# Nanobody swaps against the quinol monooxygenase YgiN

The target is the quinol monooxygenase YgiN from Pseudomonadota.

Target sequence: MIHVLAIITTKPGQRDTVLDAFRANVPAVHAEEGCIEYGAAIDTDGVGPIQAPLGPDTFVVVEKWASLDALKAHAAAPHMAAYGARTKEHIVSRVIHVLSPT

Starting nanobody, numbered sequentially along the chain: EVQLVESGGGLVQAGESLRLSCAASGSSLSFIMMGWYRQPPGKQREGVAAINSDGSPNYAESVKGRFAISKANAKNTVYLQMNSLRPEDTAVYYCKVSSDDDYYWGQGTQVTVSS

Folding the sequences together gives this model.
Amino acid sequence: MIHVLAIITTKPGQRDTVLDAFRANVPAVHAEEGCIEYGAAIDTDGVGPIQAPLGPDTFVVVEKWASLDALKAHAAAPHMAAYGARTKEHIVSRVIHVLSPT
Amino acid sequence: EVQLVESGGGLVQAGESLRLSCAASGSSLSFIMMGWYRQPPGKQREGVAAINSDGSPNYAESVKGRFAISKANAKNTVYLQMNSLRPEDTAVYYCKVSSDDDYYWGQGTQVTVSS
């Protein structure tokens, strides 16, 4: 089991544009062998002081993969290359955490 | 353990509609992601539609506006409403569901759209 948190920051005001491209790619990702979870999340409103906000131009991709080999195949998939090309001009940064459950 | 059974496939004419269903049997599970996928004749399996646990849907561009995914959590069932069918929609349609630590494929149901 591999968990991934990918923290994606877009240019100001471009988060919805990137999220649209992300959502169009989800059916292809979910069809990959070993994909258990793949979806985007943003700040929840009204949480209060415990929250460290991501901000209005950031979203997190929350992922689970059956194996590291599945994650590596995902990173190499043609639909991921196409998604990357469609979105690269809108993205300022990616911070990717690849994690193992304890 | 989870078993998935697709149904609702068949032979239809272009422009008609079909509704596919996928029922999960066995243990009661909370599904994180549910989706429909298809394998056209002689081609690789491709994604069609997916729905998250909060009910938000995602669609491939080729079916957007024609297909609708939905779920009935109380029945552990996901549906695909396929409207305005075209011959290029001909494929074996599979469902997939994910739980917290595993995923499951259905056996597939044939959809054939004649001109």

All structures and binding effects here are computer predictions, with nothing measured in the lab.

## Trial 1: I32P/N58S/S98P

The swaps replace binder Ile32 in CDR1, Asn58 in CDR2 and Ser98 in CDR3. The starting nanobody, the first baseline, cannot be placed reliably on the target, so none has known contacts.

The combination is computed to be unfavorable. The variant cannot be placed either, leaving no contacts to explain the result, and the baseline stays as it is.

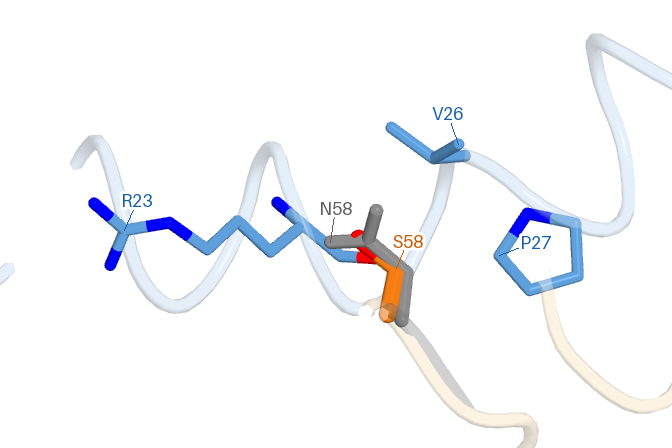
N58S near target Arg23, Val26 and Pro27, with the old side chain in gray, the new one in orange and the target's residues in blue. Dashes in these pictures mark polar contacts in a single prediction; the text goes by what most predictions agree on, which may be fewer bonds.

## Trial 2: Y103Q

Binder Tyr103 in CDR3, also without known contacts, becomes glutamine.

This swap is computed to be strongly favorable and becomes the baseline. The nanobody now has a defined position, with Gln103 lying against target Glu33 and hydrogen bonding to it and to the backbone of target Gly34. A flexible amide probably suits this polar loop better than a bulky ring.

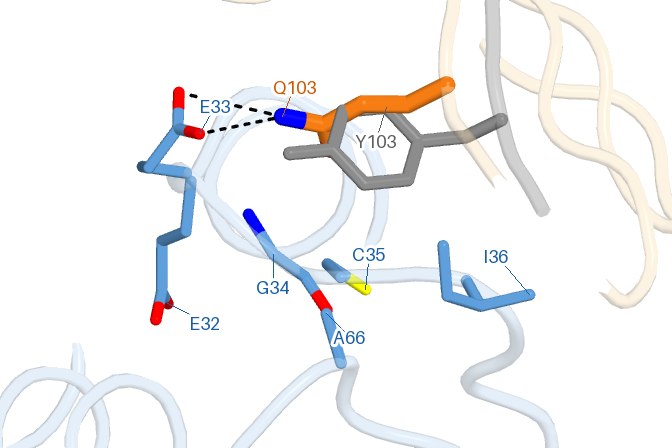
Y103Q beside the target's stretch from Glu32 to Ile36.

## Trial 3: N58D

Binder Asn58 rests against Val26 and Pro27 in a target helix. Aspartate keeps its shape and adds a negative charge.

The change is computed to be strongly unfavorable and is dropped. No reliable placement remains. A charge beside two nonpolar residues may be costly in this version of CDR2, though no contacts are available to confirm that.

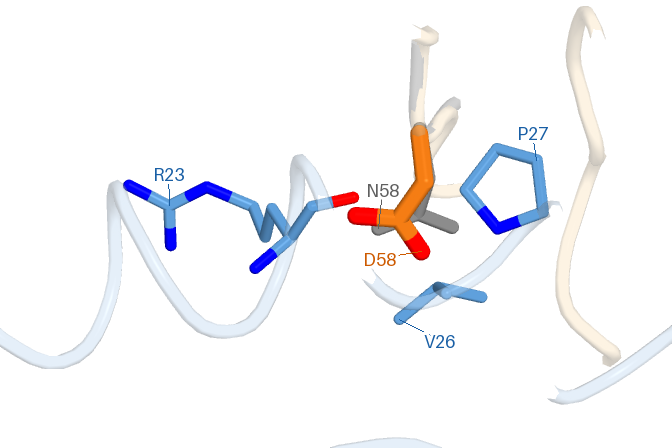
N58D with target Arg23, Val26 and Pro27.

## Trial 4: L29S/S56R/N58D

Binder Leu29 in CDR1 and Ser56 in CDR2 have no consistent contact with the target, while Asn58 lies against target Val26 and Pro27.

Together the swaps are computed to be favorable, and all three enter the baseline. Asp58 keeps the asparagine's contacts and adds a salt bridge to target Arg23. Arg56 also lies against that arginine despite their shared charge, Ser29 makes no consistent contact, and binder Gln103 gains contact with target Ile36. Since N58D alone is unfavorable, its effect depends on context. Arginines can stack, and the aspartate may offset the charge of both.

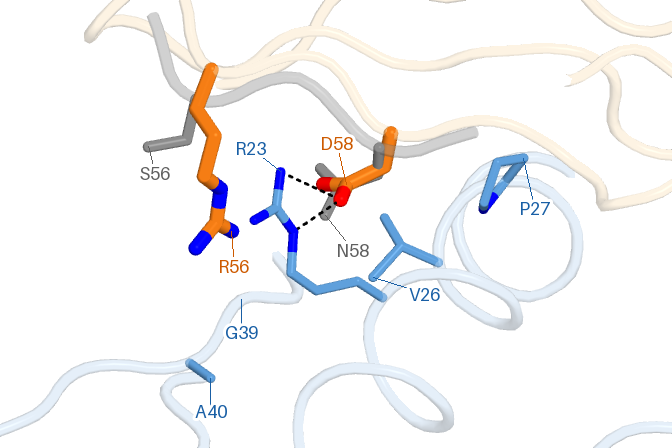
S56R and N58D with target Arg23, Val26 and Pro27.

## Trial 5: I32L/G35Y

Both swaps are in CDR1, where binder Ile32 leans on target Glu37 and binder Gly35 only grazes target His30.

The pair is computed to be strongly unfavorable and is not kept. The model no longer settles on a binding position. A tyrosine may not fit where glycine sits near the histidine, but the altered branching at binder position 32 could also matter.

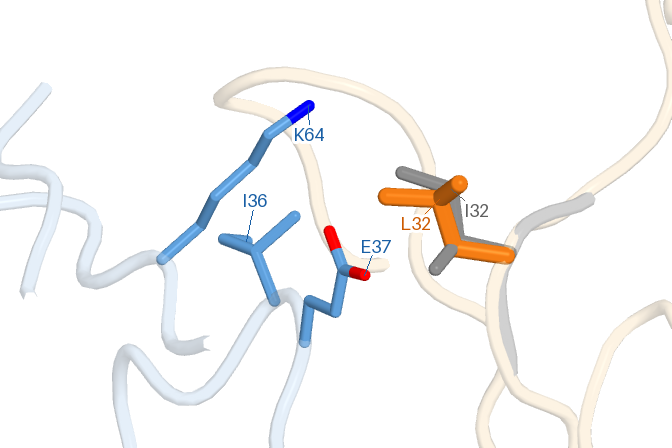
I32L with target Ile36, Glu37 and Lys64.

## Trial 6: I32P/Y59N/D102T

Binder Ile32 contacts target Glu37. Binder Tyr59 in CDR2 brushes target Arg23, Ala24 and Pro27, and binder Asp102 in CDR3 brushes target Ile36.

Computed to be highly unfavorable, this set leaves the baseline unchanged. Its placement is uncertain. Proline could distort CDR1 and remove the firmest of these contacts, although the three effects cannot be separated.

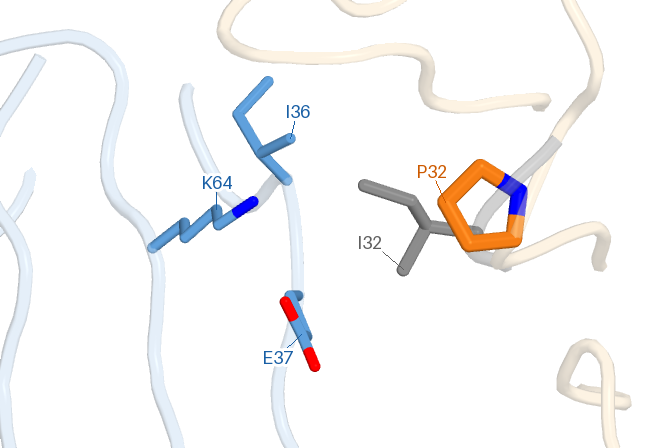
I32P with target Ile36, Glu37 and Lys64.

## Trial 7: G35L/P57D/D58F

Binder Gly35 is at the edge of target His30. In CDR2, the backbone of Pro57 hydrogen bonds to target Arg23, while Asp58 forms the salt bridge to it and touches target Val26 and Pro27.

The trial is computed to be strongly unfavorable and is set aside. The variant has no dependable docking position. Phenylalanine cannot form the salt bridge and leucine adds bulk near the histidine, either of which might contribute.

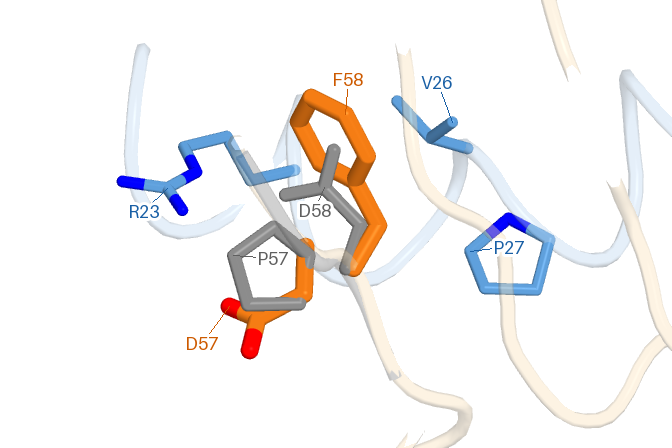
P57D and D58F with target Arg23, Val26 and Pro27.

## Trial 8: R56K/D58N/S99N

These conservative swaps replace binder Arg56 and Asp58, which both contact target Arg23, and binder Ser99 in CDR3, which grazes target Ile36.

Their joint effect is computed to be strongly unfavorable, so the baseline stands. Most contacts survive: Lys56 touches target Arg23, Asn58 touches target Arg23, Val26 and Pro27, and Asn99 still grazes target Ile36. However, the salt bridge is gone, and binder Trp105 loses contact with target Glu33. Keeping a positive charge at binder position 56 without the neighboring acid probably makes a poor match for the target's arginine.

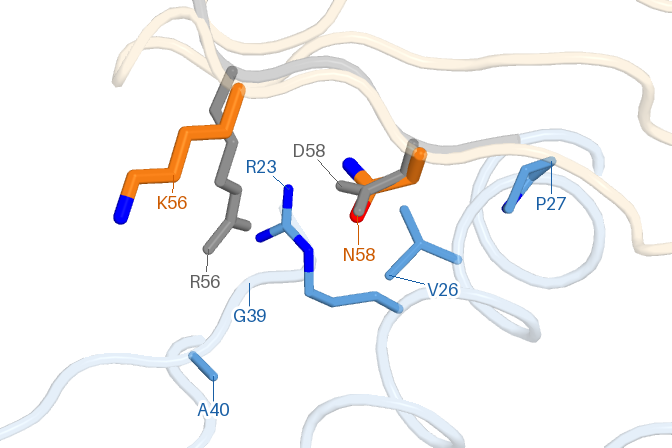
R56K and D58N with target Arg23, Val26 and Pro27.

## Trial 9: P57L

Binder Pro57, whose backbone hydrogen bonds to target Arg23, becomes leucine.

On its own, this swap is computed to be highly unfavorable and is discarded. The nanobody can no longer be placed with confidence. Leucine could in principle make the same backbone bond, so proline's contribution may lie in shaping CDR2 between Arg56 and Asp58.

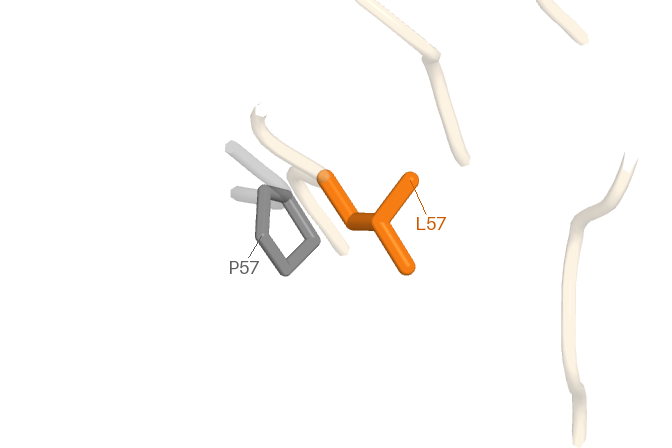
P57L, with no target residue near enough to be drawn.

## Trial 10: A50Y/Y59L

Binder Ala50 in CDR2 sits against target His30, and binder Tyr59 lightly touches target Arg23, Ala24 and Pro27.

The two swaps are computed to be strongly unfavorable, and neither is carried forward. No convincing complex emerges. Where a methyl group already reaches the histidine, a tyrosine ring would plausibly crowd it, though Y59L may share the cost.

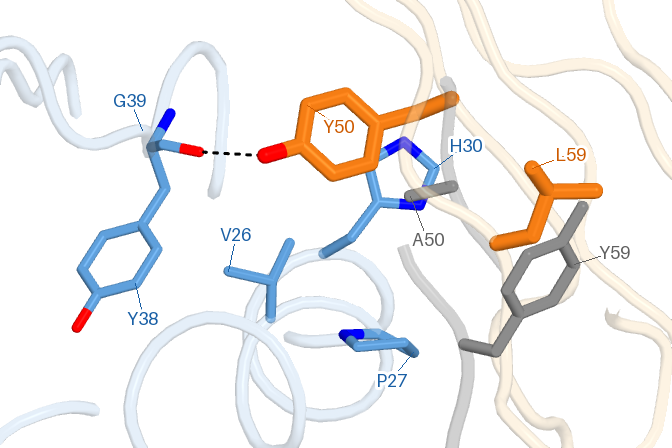
A50Y and Y59L with target Val26, Pro27, His30 and Tyr38.

## Trial 11: R56P/S98D

Binder Arg56 lies against target Arg23. Binder Ser98 touches target Ile36 and hydrogen bonds to its backbone.

This pair is computed to be strongly unfavorable, and the baseline is retained. The nanobody docks differently, with neither Pro56 nor Asp98 in consistent contact with the target. Disturbing CDR2 and CDR3 together probably removes two supports of the earlier arrangement.

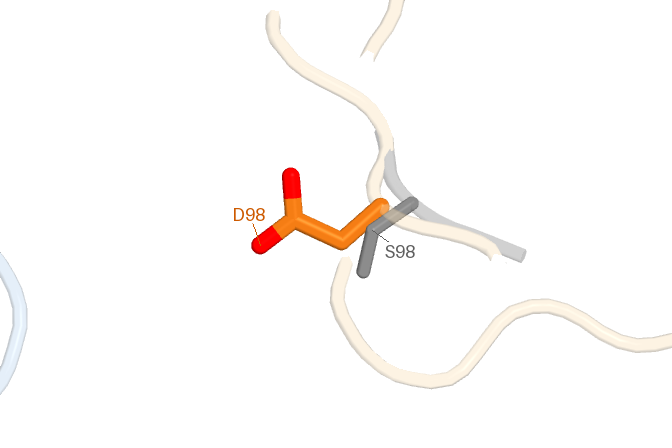
S98D, with no target residue near enough to be drawn.

## Trial 12: M33W/R56E/S98A

Binder Met33 in CDR1 nestles against target His30, Glu37 and Tyr38. Binder Arg56 contacts target Arg23, and binder Ser98 bonds to the backbone of target Ile36.

All together, the swaps are computed to be highly unfavorable and are dropped. The binding position becomes uncertain. Tryptophan may be too large and alanine has no hydroxyl for hydrogen bonding. Glutamate might seem a natural partner for the target's arginine, but any benefit is hidden in this combination.

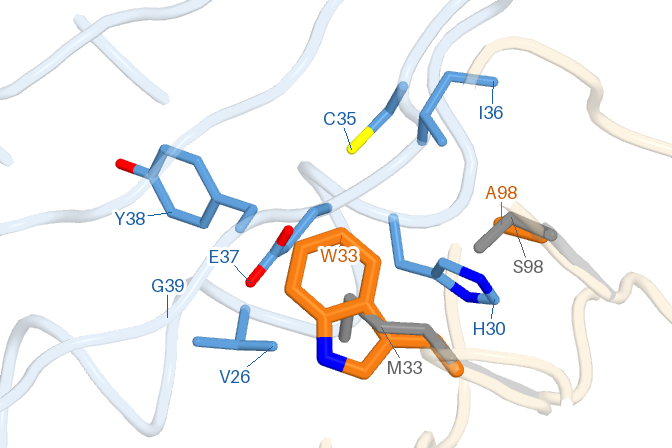
M33W and S98A with target His30, Ile36, Glu37 and Tyr38.

## Trial 13: A50P/S98R/D100Q

Binder Ala50 contacts target His30, and binder Ser98 bonds to the backbone of target Ile36. Binder Asp100 in CDR3 only skims target Met1, Ile36 and Lys64.

The result is computed to be strongly unfavorable, leaving the baseline in place. No trustworthy placement is found. Proline may disrupt the strand leading into CDR2, and arginine may be too long for the serine's site. The effect of D100Q cannot be read separately.

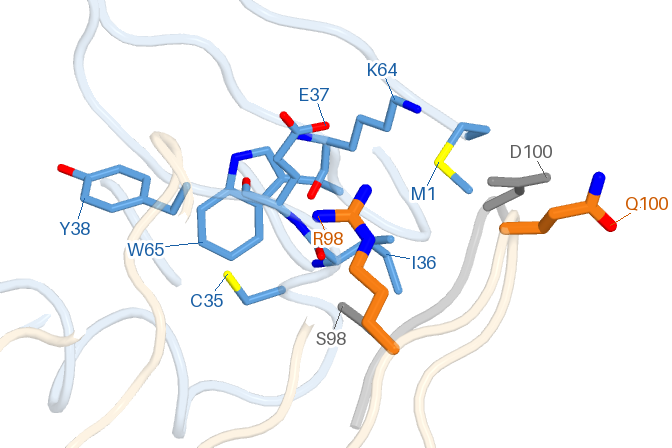
S98R and D100Q with target Met1, Ile36, Glu37 and Lys64.

## Trial 14: S98D/S99T

These adjacent binder serines both meet target Ile36, Ser98 through close contact and a hydrogen bond, and Ser99 only glancingly.

Replacing both is computed to be strongly unfavorable, and the serines stay. The model cannot position the variant reliably. Ser98 is the likelier source of the loss, since aspartate lacks its hydrogen bond donor and would bring negative charge near target Glu37.

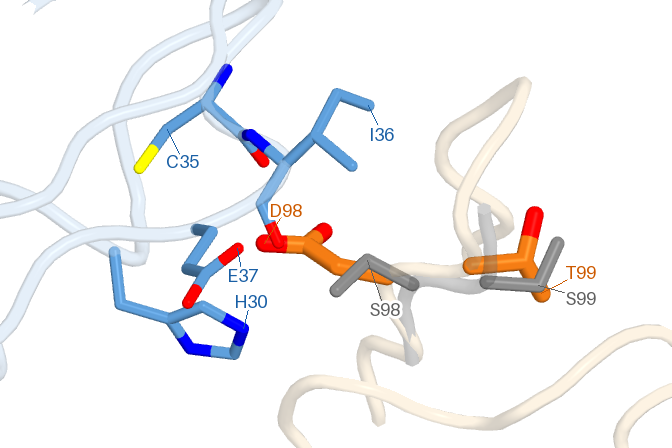
S98D and S99T with target His30, Cys35, Ile36 and Glu37.

## Trial 15: P57D/S99R/D100E

Binder Pro57 makes its backbone bond to target Arg23. Binder Ser99 and Asp100 both graze target Ile36, and Asp100 also grazes target Met1 and Lys64.

This set is computed to be highly unfavorable and is not adopted. Asp57 preserves the backbone bond, and Arg99 and Glu100 remain peripheral. Glu100 no longer reaches target Lys64, and binder Gln103 loses its close contact with target Gly34. These small differences do not readily explain so large a loss.

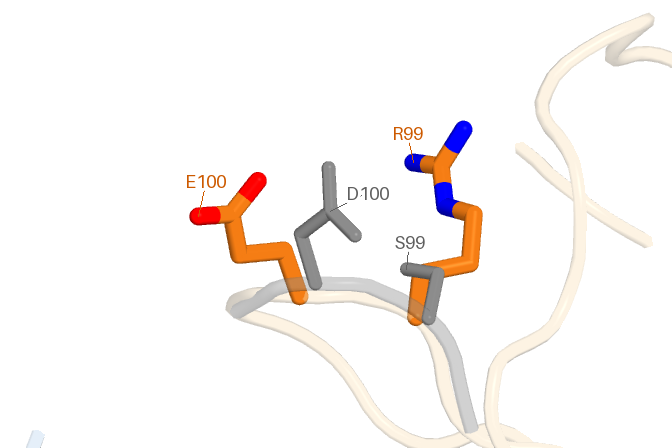
S99R and D100E, with no target residue near enough to be drawn.

## Trial 16: R56S

Binder Arg56, lying against the like-charged target Arg23, returns to its original serine.

The reversion is computed to be strongly unfavorable, so arginine stays. The defined binding position is lost, which shows that Arg56 matters to the prediction despite the apparent repulsion. As in trial 3, Ser56 is paired with Asp58, and Ser29 does not rescue that pairing. Arg56 and Asp58 therefore appear to work as a unit.

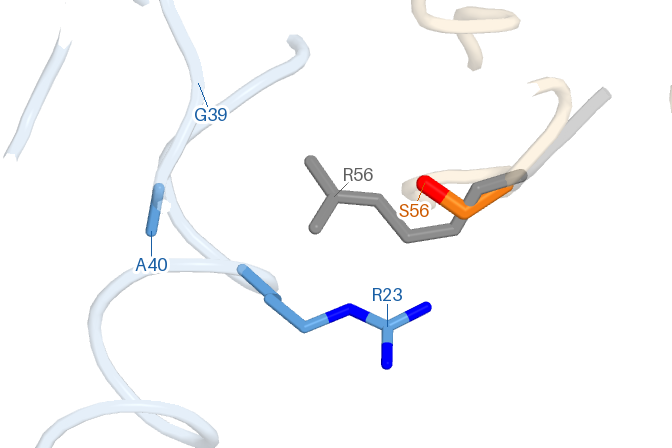
R56S with target Arg23, Gly39 and Ala40.

## Trial 17: G35L/A50F/K96S

All three binder residues meet target His30, Gly35 lightly and Ala50 and Lys96 closely. Lys96, in CDR3, also hydrogen bonds to the backbone of target His30, Glu32 and Cys35.

The triple swap is computed to be strongly unfavorable and is abandoned. It yields no reliable complex. Serine is probably too short to reach the lysine's partners, and the two larger side chains may crowd the histidine.

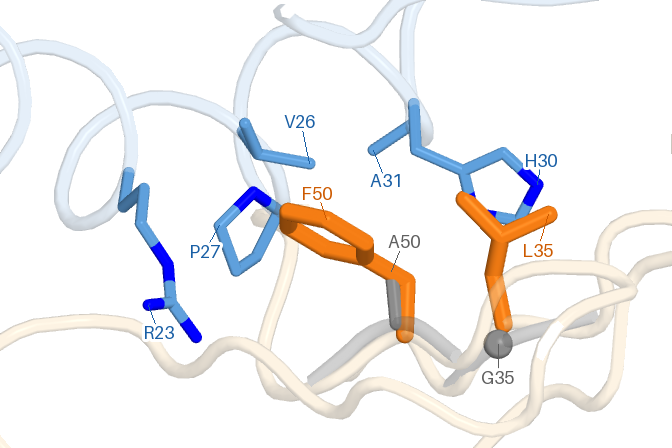
G35L and A50F with target Val26, Pro27, His30 and Ala31.

## Trial 18: Y59M/D100Q

Binder Tyr59 brushes target Arg23, Ala24 and Pro27, while binder Asp100 brushes target Met1, Ile36 and Lys64.

The pair is computed to be favorable and joins the baseline. Met59 and Gln100 keep the same light contacts, and binder Trp105 gains contact with target Glu32. Removing a negative charge near the target's glutamates might help, or the nanobody may sit a little differently. The contacts do not show which swap is responsible.

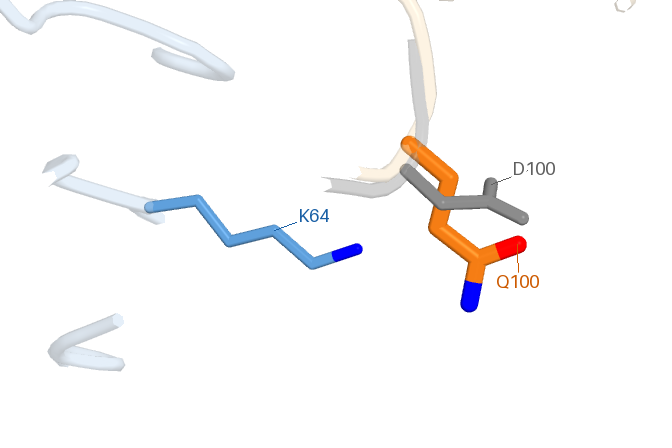
D100Q with target Lys64.

## Trial 19: D58Y

Binder Asp58, which touches target Val26 and Pro27 and forms the salt bridge to target Arg23, becomes tyrosine.

This swap is computed to be strongly unfavorable, and aspartate is kept. The variant cannot be docked with confidence. Tyrosine adds bulk and removes the charge that probably balances binder Arg56 and target Arg23, consistent with the losses in trials that put phenylalanine or asparagine here.

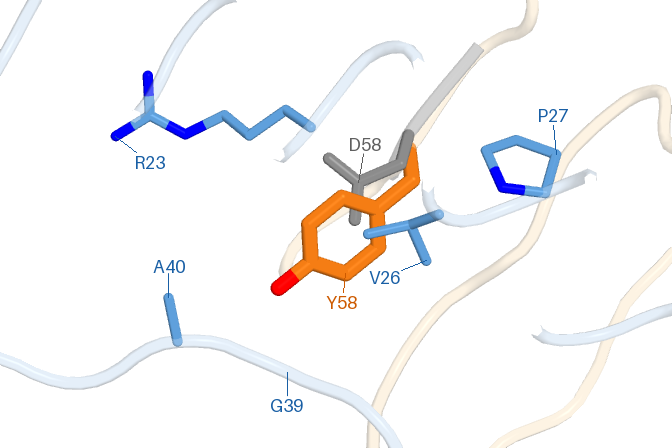
D58Y with target Arg23, Val26 and Pro27.

## The resulting design

The best design is the baseline from trial 18, carrying L29S/S56R/N58D/Y59M/D100Q/Y103Q. It is computed to be far more favorable than the start, and its interface is predicted with confidence.

Final sequence: EVQLVESGGGLVQAGESLRLSCAASGSSSSFIMMGWYRQPPGKQREGVAAINSDGRPDMAESVKGRFAISKANAKNTVYLQMNSLRPEDTAVYYCKVSSQDDQYWGQGTQVTVSS

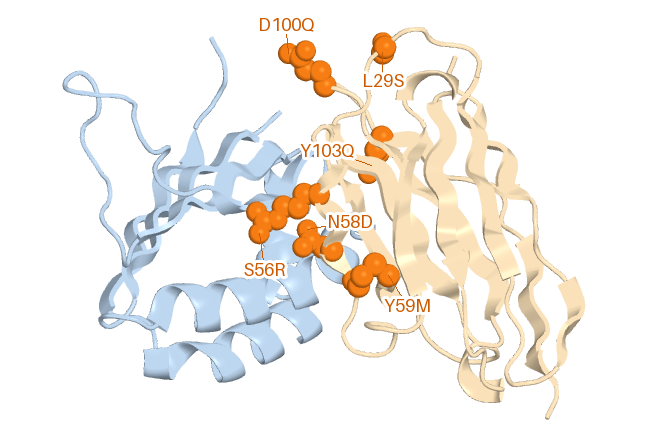
The whole final complex, with the target in pale blue, the binder in pale orange and the side chains that differ from the start as orange spheres.

## What the predictions favor against YgiN

The predictions favor polar side chains that can hydrogen bond to the target's loop and the strand after it. Binder Gln103, whose introduction alone gives a large computed gain, bonds to target Glu33 and the backbone of target Gly34. The long binder Lys96 reaches the backbone of target His30, Glu32 and Cys35, and the small Ser98 reaches that of target Ile36. The binder's framework helps too: Arg45 bonds to the backbone of target Ala31, Tyr37 rests against that alanine, and Trp105 covers target Ala31 to Glu33.

At target Arg23, the favored arrangement is binder Arg56, Pro57 and Asp58 together, providing side-chain contact, a backbone hydrogen bond and a salt bridge. A single swap at each of these positions is computed to be strongly unfavorable, and the aspartate is disfavored when position 56 is serine.

Around target His30, Glu37 and Tyr38, the predictions favor keeping binder Gly35 and Ala50 small and retaining the nonpolar Ile32 and Met33. Bulky residues at binder positions 33, 35 and 50, prolines in the contact regions and replacements for Ser98 are best avoided, although these were tried only in combinations. Lightly touching positions such as binder 59 and 100 leave some room for variation, with methionine and glutamine favored there as a pair.